Antibody Fv edits against gamma-glutamylcyclotransferase

Target, gamma-glutamylcyclotransferase from Eubacteriales (possibly one domain of it): MKKSYKLYAAYGSNMSLKQMARRCPGAKIFGVGVIENYKLTFRGSRRGLANIEKNEGASIPVVLWKITAICEKALDFYEGFPKLYVKKQIPVRFEEEEIEAMTYVMSDRYCNFPVKPSPYYIEMLQQGYESHGIIKDGIFDAVQDIYRELAMKKIYQR
Starting antibody Fv, heavy and light variable domains: VH: EVHLVESGGALVKPGGSLKLSCAASGFTSSPYMSSWVRQTPDKRLEWVATIMLVGNKKYYPDSVKGQFTISRDNAKNTLYLQMSSLKSEDTAMYYCSIMESPENDYWGQGTSVTVSS VL: DVLMTQTPLSLPVSLGDQASISCKSSQSVDEDDDDSTIEWYLQKPGQSPKLLVYKDEFLASGVPDRFSGSGSGTDFTLKISRVEAEDLGTYYCFQRGFGPSAFGGGTKLEIK

This is the structural model for those sequences.
């Protein structure tokens, strides 16, 4: 038996079954896992998009996908690789084991700019969590964090 | 080094047919998206066909739908454009264009098609 | 089909000037279940086109940061902060979708 799949950990809009079916028609769910010691953030340029950043003690749920090389090429286009997002191998806790998966993380050029996500983008994240039975508290916490972050920046830049 | 070479351009009479080829070399894997783009004598660019790597999705503008067919031979790394019922307005330089990644495009030098009585 | 309207058609500049090129699409990228994006291309005299900007704003490989793309919805802009001789040529915007795709009519950047 040949294994031609790569594991991809999605923490953003690619958690959505609907979005992944459109973007990567050959992708299959492997399961739901957790990236430990990272938190969900919103960064970017003109729109805030999901990123993950180291944060000891925090964790973020992910959907693990089995993807083909063709699917990875399609994801590269959606993610704006390599200027917007770059690839990273990251350990994912799955059923009490650690497995390695590829994920997209925001590039150094954009990862330091706090930017609000749109209501549409937040709704897409919520739908992704809901379709996998994941509690949505982490999304709301990250939204509160970005508003807090932007308020502090405004105070110090006056 | 990535290299694209178009061939098959010719002078043809209206109503004629022509098949263009684009030979690709130097790619490490099959490109996700391959296109034909023509440049008319007035220097306007017109997208005329795209084929996706999954092999079954082909897209055309209304202006050439039913007239042109894009196809691909992955074993030969060659992209094709079958043109039929050619008209004077199909006179152009025809480029193949390959998107290997979102930030890296490759274009050939073009092959010239002239449709004239 | 998508229609892309590009202005101006000709843009005379002195070296070191700023340049700004506008492109308007008949179909918004923001209503976008199809993941449509705007790309910008430069064609230098005697050469094939070459990608400058992908996914609305991100610079292609090797493109200097004096170039910037911006915009949303139907309205997009390419700016060059300080024009150099190597920037001369014709610029095209392109809306890339899974279905309809289209080029703008071009803007010739030339020395006045």
């Amino acid at each position: 038996m040949k294994k031609s799949y790569k594991l991809y950990a999605a923490y953003g809009s690619n958690m959505s079954l609907k979005q992944m079916a459109r973007r990567c028609p050959g992708a299959k769910i492997f399961g739901v896992g957790v990236i430990e010691n990272y938190k969900l953030t919103f960064r970017g340029s003109r729109r805030g998009l999901a990123n993950i950043e180291k944060n000891e003690g925090a964790s973020i749920p992910v959907v693990l996908w089995k993807i083909t090389a063709i699917c990875e090429k399609a994801l590269d286009f959606y993610e704006g690789f390599p200027k917007l997002y770059v690839k990273k191998q990251i350990p994912v806790r799955f059923e009490e084991e650690e497995i390695e998966a590829m994920t997209y993380v925001m590039s150094d050029r954009y990862c330091n700019f706090p930017v609000k996500p749109s209501p549409y983008y937040i709704e897409m994240l919520q739908q992704g969590y809901e379709s996998h039975g994941i509690i949505k508290d982490g999304i709301f916490d990250a939204v509160q964090d970005i508003y807090r972050e932007l308020a502090m920046k405004k105070i110090y830049q006056r | 080094e990535v290299h694209l070479v178009e061939s098959g351009g010719a002078l043809v009479k209206p109503g004629g047919s022509l098949k263009l080829s684009c030979a690709a070399s130097g790619f490490t894997s099959s490109p996700y998206m391959s296109s034909w783009v023509r440049q008319t004598p007035d220097k306007r660019l017109e997208w005329v066909a795209t084929i996706m790597l999954v092999g079954n999705k082909k897209y055309y503008p209304d202006s050439v739908k039913g007239q042109f067919t894009i196809s691909r031979d992955n074993a030969k790394n060659t992209l094709y454009l079958q043109m039929s019922s050619l008209k004077s307005e199909d006179t152009a330089m025809y480029y193949c264009s390959i998107m290997e990644s979102p930030e890296n495009d490759y274009w050939g030098q073009g092959t010239s098609v002239t449709v004239s009585s | 089909d998508v229609l892309m309207t590009q202005t101006p058609l000709s843009l005379p500049v002195s070296l070191g000037d700023q340049a700004s090129i506008s492109c308007k699409s008949s179909q918004s990228v923001d209503e976008d279940d199809d993941d449509s994006t705007i790309e910008w291309y430069l064609q230098k005299p005697g050469q094939s086109p070459k990608l400058l900007v992908y996914k609305d704003e991100f610079l292609a490989s090797g493109v200097p940061d004096r170039f910037s793309g911006s915009g949303s919805g139907t309205d997009f802009t390419l700016k060059i902060s300080r024009v150099e001789a190597e920037d001369l040529g014709t610029y095209y915007c392109f809306q890339r979708g899974f279905g309809p795709s289209a080029f703008g009519g071009g803007t010739k950047l030339e020395i006045k």

The binder's chains are marked H: and L:, and residues without a prefix belong to the target. Numbering runs sequentially along each chain, so it is not an antibody scheme. Structures and binding effects alike are computed, from how a structure prediction model judges the interface; none is measured.

The site joins helical residues around Lys18 to Arg23 and Ile70 to Glu79 with loops carrying Ser45, Arg46, Arg47, Lys83, Leu84 and Tyr110. It is rich in positive charge, with a greasy patch around Ile70, Ala74 and Phe77. In the starting model, the heavy chain covers that patch and reaches Lys73 and Lys83. The light chain sets acidic side chains against the arginines, while L:Phe58 lies against Lys83, Leu84 and Tyr110. Each mutant below is compared with the template, the best design so far.

The first mutant is H:S30L/L:P100S, with one edit in CDR-H1 and one in CDR-L3. It is predicted to bind more tightly and becomes the template. H:Leu30 keeps the backbone H-bond to Lys73 that H:Ser30 made, and L:100 has no lasting contact with the target before or after. The contacts therefore don't explain the gain, and the two edits cannot be separated.

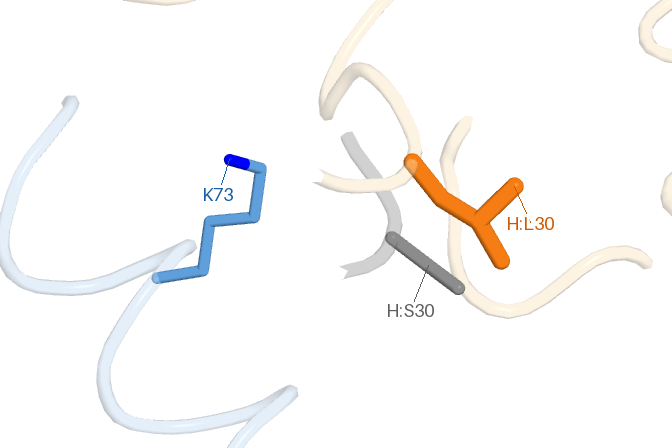
H:S30L beside target Lys73, with the old side chain in gray, the new one in orange and the target residue in blue. Dashes in these pictures mark polar contacts in a single prediction; the text follows the consensus of the predictions, so the two can differ.

H:S29K/L:F58Y changes CDR-H1 and CDR-L2. Predicted binding is unchanged, and the template stays. H:Ser29 gives an H-bond to Lys73, whereas H:Lys29 only grazes it, plausibly because two positive charges repel. L:Tyr58 keeps the ring of L:Phe58 against Leu84 and Tyr110 and also reaches Ser45. Elsewhere, H:Tyr32 loses its contacts with Tyr78 at no predicted net cost.

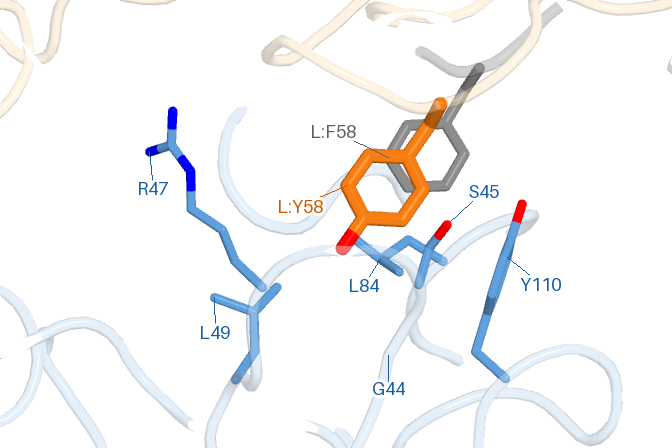
L:F58Y among target residues Ser45, Arg47, Leu84 and Tyr110.

H:L53Y puts an aromatic side chain in CDR-H2. It is predicted to be tolerated, with no clear gain or loss, so the edit is not carried forward. H:Leu53 lies against Ile70 and Lys73; H:Tyr53 keeps the Ile70 contact but not the one with Lys73. Tyrosine is still largely apolar, which may be enough beside isoleucine.

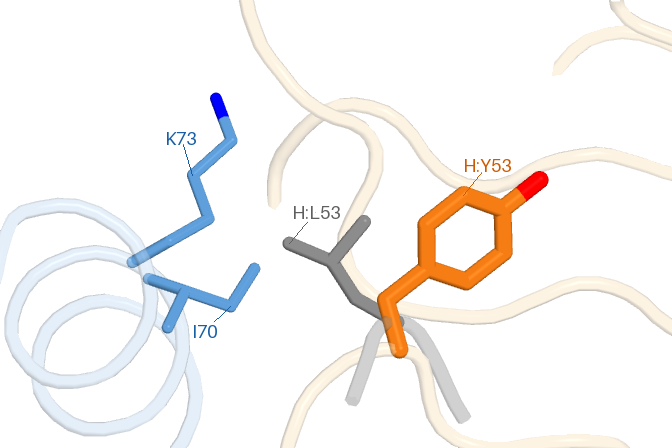
H:L53Y beside target residues Ile70 and Lys73.

H:L53F/L:D56A pairs another aromatic at H:53 with the loss of an acid in CDR-L2. The modelled interface deteriorates badly, and the template is kept. Neither new side chain is placed reliably, so their contacts cannot be read. L:Asp56 only brushes Arg47 in the template, but alanine removes a negative charge near arginines, which may contribute. The pair does not show which edit does the harm.

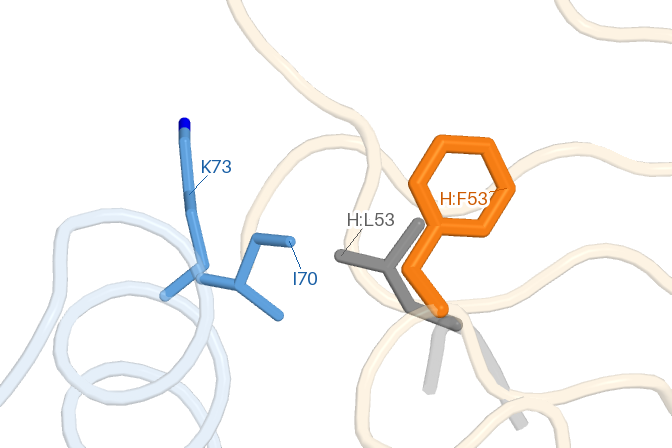
H:L53F beside target residues Ile70 and Lys73.

L:E57L, also in CDR-L2, is a single edit. It is predicted to be severely damaging and is dropped. L:Glu57 makes H-bonds to Ser45 and to the backbone of Arg46, and rests against Arg46 as well. L:Leu57 gives these up for a contact with Tyr110. The likely reason is that leucine has neither the charge nor the polarity to satisfy this loop. The backbone H-bond from L:Gly71 to Arg46 disappears too.

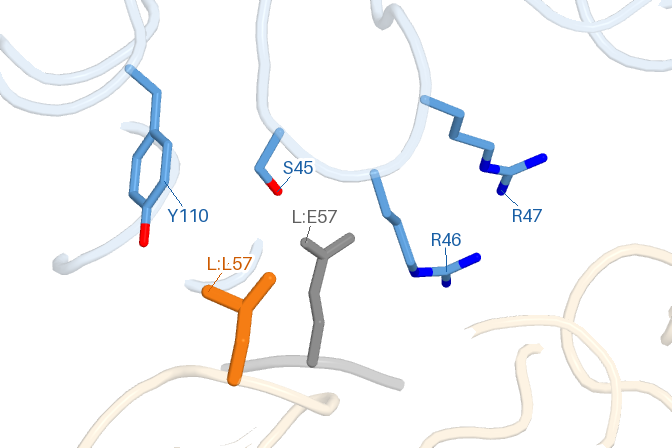
L:E57L among target residues Ser45, Arg46, Arg47 and Tyr110.

L:D56P/L:E57M replaces both neighbouring acids of CDR-L2. Predicted affinity is far lower, and the template does not change. The model places neither new side chain with confidence. Both negative charges beside Arg46 and Arg47 are gone, which probably hurts. Losing L:Glu57 was costly by itself in the leucine mutant, but the share due to proline remains open.

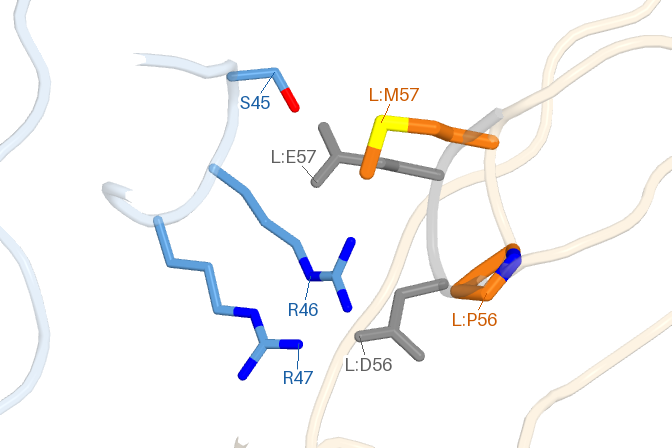
L:D56P/L:E57M beside target residues Ser45, Arg46 and Arg47.

H:P102I/L:F58Q edits CDR-H3 and CDR-L2. It is predicted to bind more weakly, and neither edit is kept. H:Ile102 still lies against Phe77, as H:Pro102 does. L:Gln58 gains an H-bond to Tyr110 but loses Leu84, which L:Phe58 covers. A polar side chain is a poorer partner for leucine, so L:F58Q may be the weaker half, though the pair doesn't prove it.

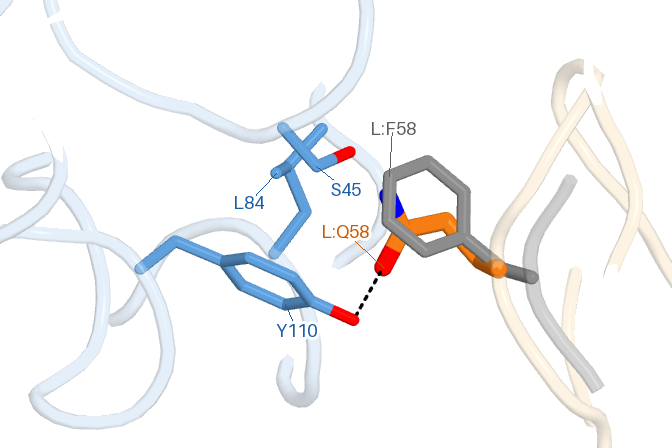
L:F58Q among target residues Ser45, Leu84 and Tyr110.

H:Y32L swaps a large aromatic for a smaller apolar side chain in CDR-H1. Predicted binding is improved, and the edit enters the template. H:Tyr32 touches Lys73, Ala74, Phe77 and Tyr78, with an H-bond to Tyr78; H:Leu32 keeps only Ala74 and Phe77. An apolar side chain suits those two residues, which may be part of the answer, but the contacts lost would not by themselves suggest a gain. L:Asp35 now rests against Tyr78.

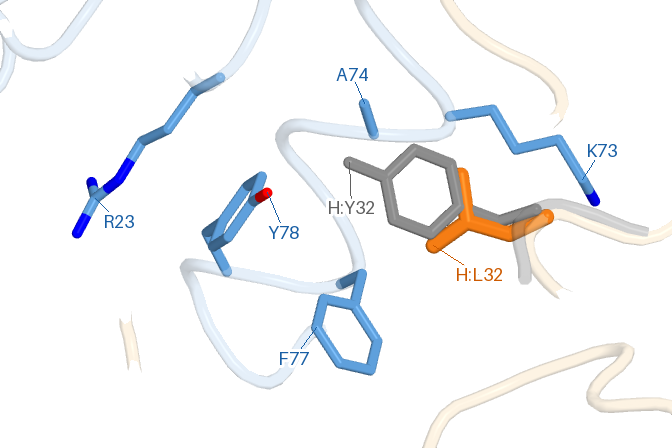
H:Y32L among target residues Lys73, Ala74, Phe77 and Tyr78.

H:K57R keeps the positive charge in CDR-H2. Predicted affinity is essentially the same, so the template stands. H:Lys57 has no stable partner on the target, while H:Arg57 makes an H-bond to the backbone of Arg22. Any benefit from that bond may be offset by placing another positive charge in an already positive region.

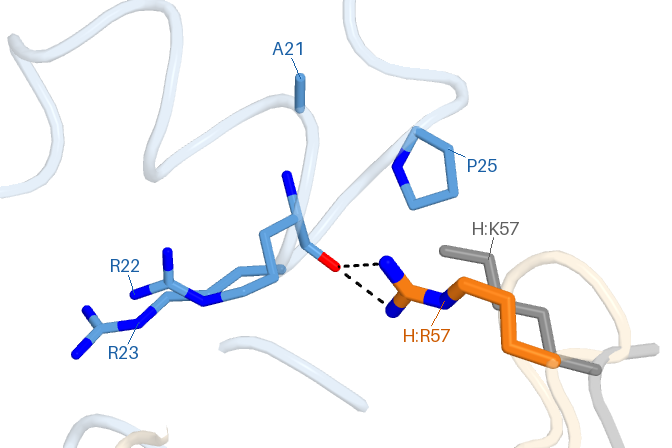
H:K57R beside target residues Ala21, Arg22, Arg23 and Pro25.

H:M99V/H:D105Q makes two changes in CDR-H3. It is predicted to be advantageous, and both edits are carried forward. H:Val99 rests against Phe77 just as H:Met99 does, and H:105 stays free of lasting target contact. Valine is smaller but still apolar, so it remains compatible with Phe77. Nothing in the contacts accounts for the gain or divides it between the edits.

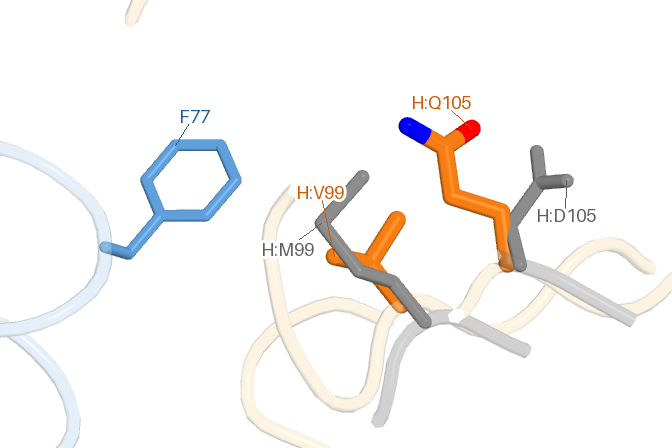
H:M99V/H:D105Q beside target Phe77.

H:E100D shortens an acidic side chain in CDR-H3. Binding is predicted to be about as strong as before, and the template is retained. H:Glu100 merely skims Lys73, while H:Asp100 forms a salt bridge with it. The opposite charges explain the pairing, yet the new bond brings no visible predicted benefit.

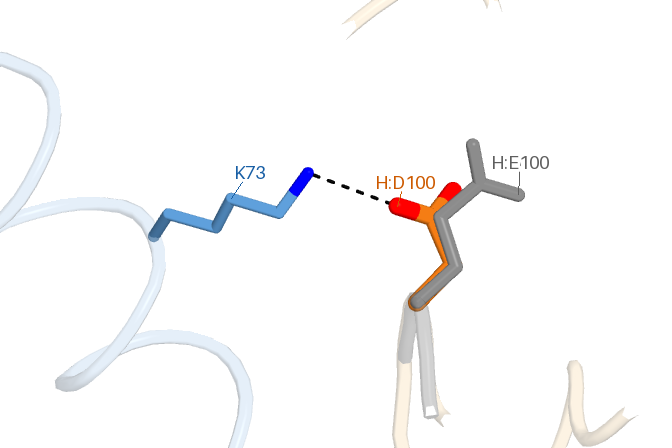
H:E100D beside target Lys73.

L:D56V tests this CDR-L2 position alone. The modelled interface deteriorates, though not drastically, and the aspartate stays. L:Asp56 holds no lasting contact in the current template, whereas L:Val56 lies against Arg46. Nearby, L:Glu31 gains salt bridges with Arg46 and Arg47, while L:Asp30 loses Arg47 and L:Asp33 loses Lys18. An uncharged side chain probably suits this arginine-rich surface less well than an acid.

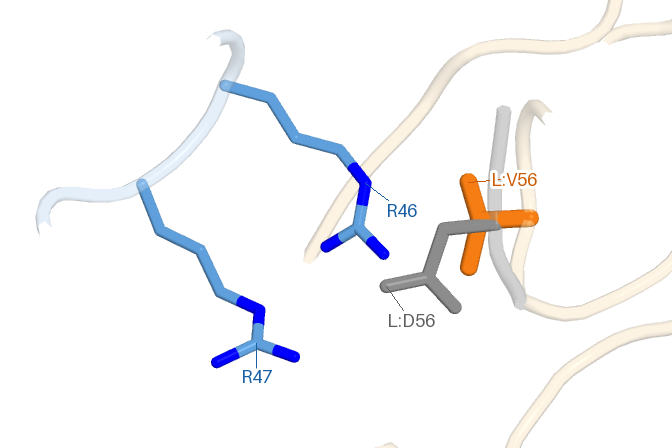
L:D56V beside target residues Arg46 and Arg47.

H:E100D/L:D30E alters two acids, in CDR-H3 and CDR-L1, without removing either charge. Predicted binding holds level, and the template remains. H:Asp100 again forms its salt bridge with Lys73. L:Asp30 has a salt bridge with Arg47, but L:Glu30 only lies against that residue. The retained negative charge may be why the change is tolerated.

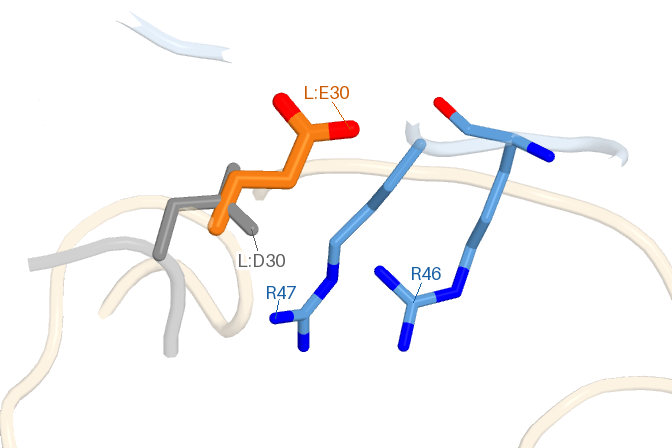
L:D30E beside target residues Arg46 and Arg47.

H:K57R/H:N104E combines the CDR-H2 arginine with a new acid in CDR-H3. The predicted effect is again neutral, and neither edit is adopted. H:Arg57 makes H-bonds to the backbone of Ala21 and Arg22 and touches Pro25, while H:104 finds no stable partner as either residue. H:Glu100 gains a salt bridge with Lys73. As before, extra polar contacts here do not raise predicted affinity.

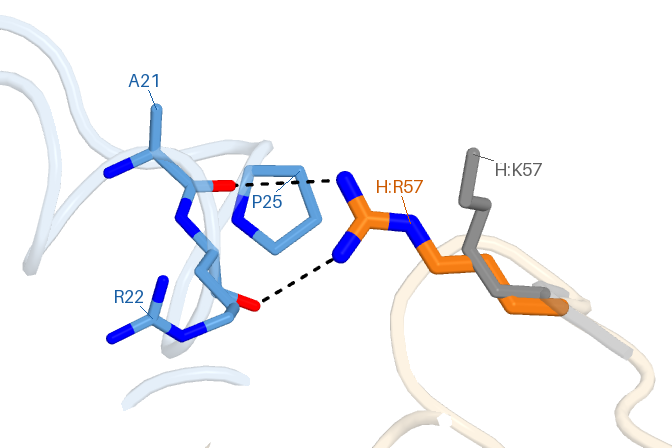
H:K57R beside target residues Ala21, Arg22 and Pro25.

H:E103Y/L:E57L removes an acid from CDR-H3 and another from CDR-L2. Predicted binding is reduced, and the template keeps both glutamates. H:Glu103 has a salt bridge with Lys83; H:Tyr103 rests on Pro82 instead. L:Glu57 gives up its H-bond to Ser45, and L:Leu57 makes only fleeting contact there and with Tyr110. Lost charge and polarity fit the decline, but the pair leaves the role of H:E103Y unsettled.

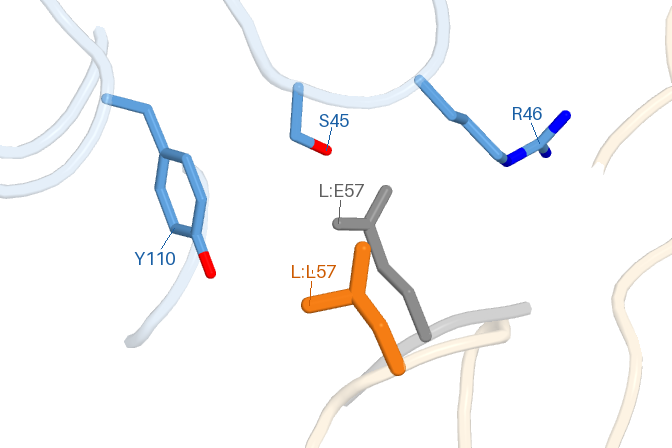
L:E57L among target residues Ser45, Arg46 and Tyr110.

H:V99L/L:Y54F edits CDR-H3 and a light-chain framework position beside CDR-L2. It is predicted to bind more weakly, so the template is unchanged. H:Leu99 stays against Phe77, and L:Phe54 leans on Lys83 more than L:Tyr54 does. The salt bridge between L:Asp33 and Lys18 is lost, which may matter because it joins opposite charges. Which edit is responsible is unclear.

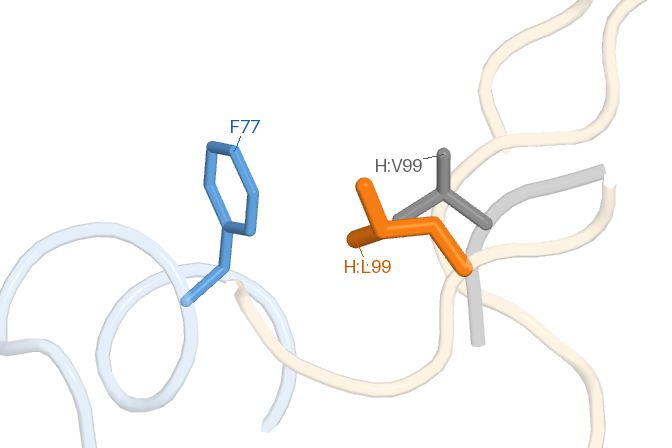
H:V99L beside target Phe77.

The best design is therefore the template carrying H:S30L/H:Y32L/H:M99V/H:D105Q/L:P100S, and it is predicted to bind far more tightly than the start.
Final antibody Fv: VH: EVHLVESGGALVKPGGSLKLSCAASGFTSLPLMSSWVRQTPDKRLEWVATIMLVGNKKYYPDSVKGQFTISRDNAKNTLYLQMSSLKSEDTAMYYCSIVESPENQYWGQGTSVTVSS VL: DVLMTQTPLSLPVSLGDQASISCKSSQSVDEDDDDSTIEWYLQKPGQSPKLLVYKDEFLASGVPDRFSGSGSGTDFTLKISRVEAEDLGTYYCFQRGFGSSAFGGGTKLEIK

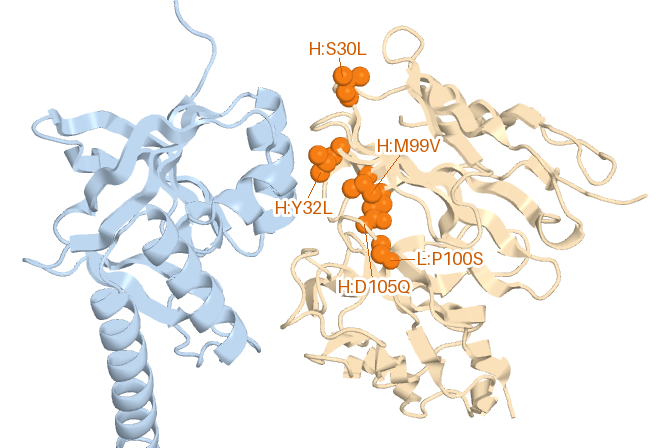
The whole final complex, with the target in pale blue, the binder in pale orange and the side chains that differ from the start as orange spheres.

The predictions favor a binder that is acidic on its light-chain side and apolar where the heavy chain meets Phe77. The clearest requirement is glutamate at L:57, facing Ser45 and Arg46: leucine alone is predicted to be severely damaging. Aspartate is favored at L:56 even when it has no lasting contact, since valine alone weakens predicted binding. At L:30 either acid seems acceptable. L:Asp33 and L:Asp35 pair with Lys18, Arg22 and Arg23 in the final model, but no edit tests them.

On the heavy chain, leucine is favored over tyrosine at H:32, against Ala74 and Phe77. Valine at H:99 and leucine at H:30 belong to improved mutants, but their separate contributions are unknown. At H:53, leucine or tyrosine suits Ile70, and phenylalanine is unresolved. Either acid works at H:100, near Lys73. Keeping H:Glu103 opposite Lys83 is sensible but not proven, and an aromatic at L:58 looks safer than glutamine.

Above all, avoid stripping negative charge from the loop facing Arg46 and Arg47. Nor should contacts be taken as a tally: H:K57R adds H-bonds without a predicted gain, while H:Y32L gives contacts up and is still predicted to improve binding.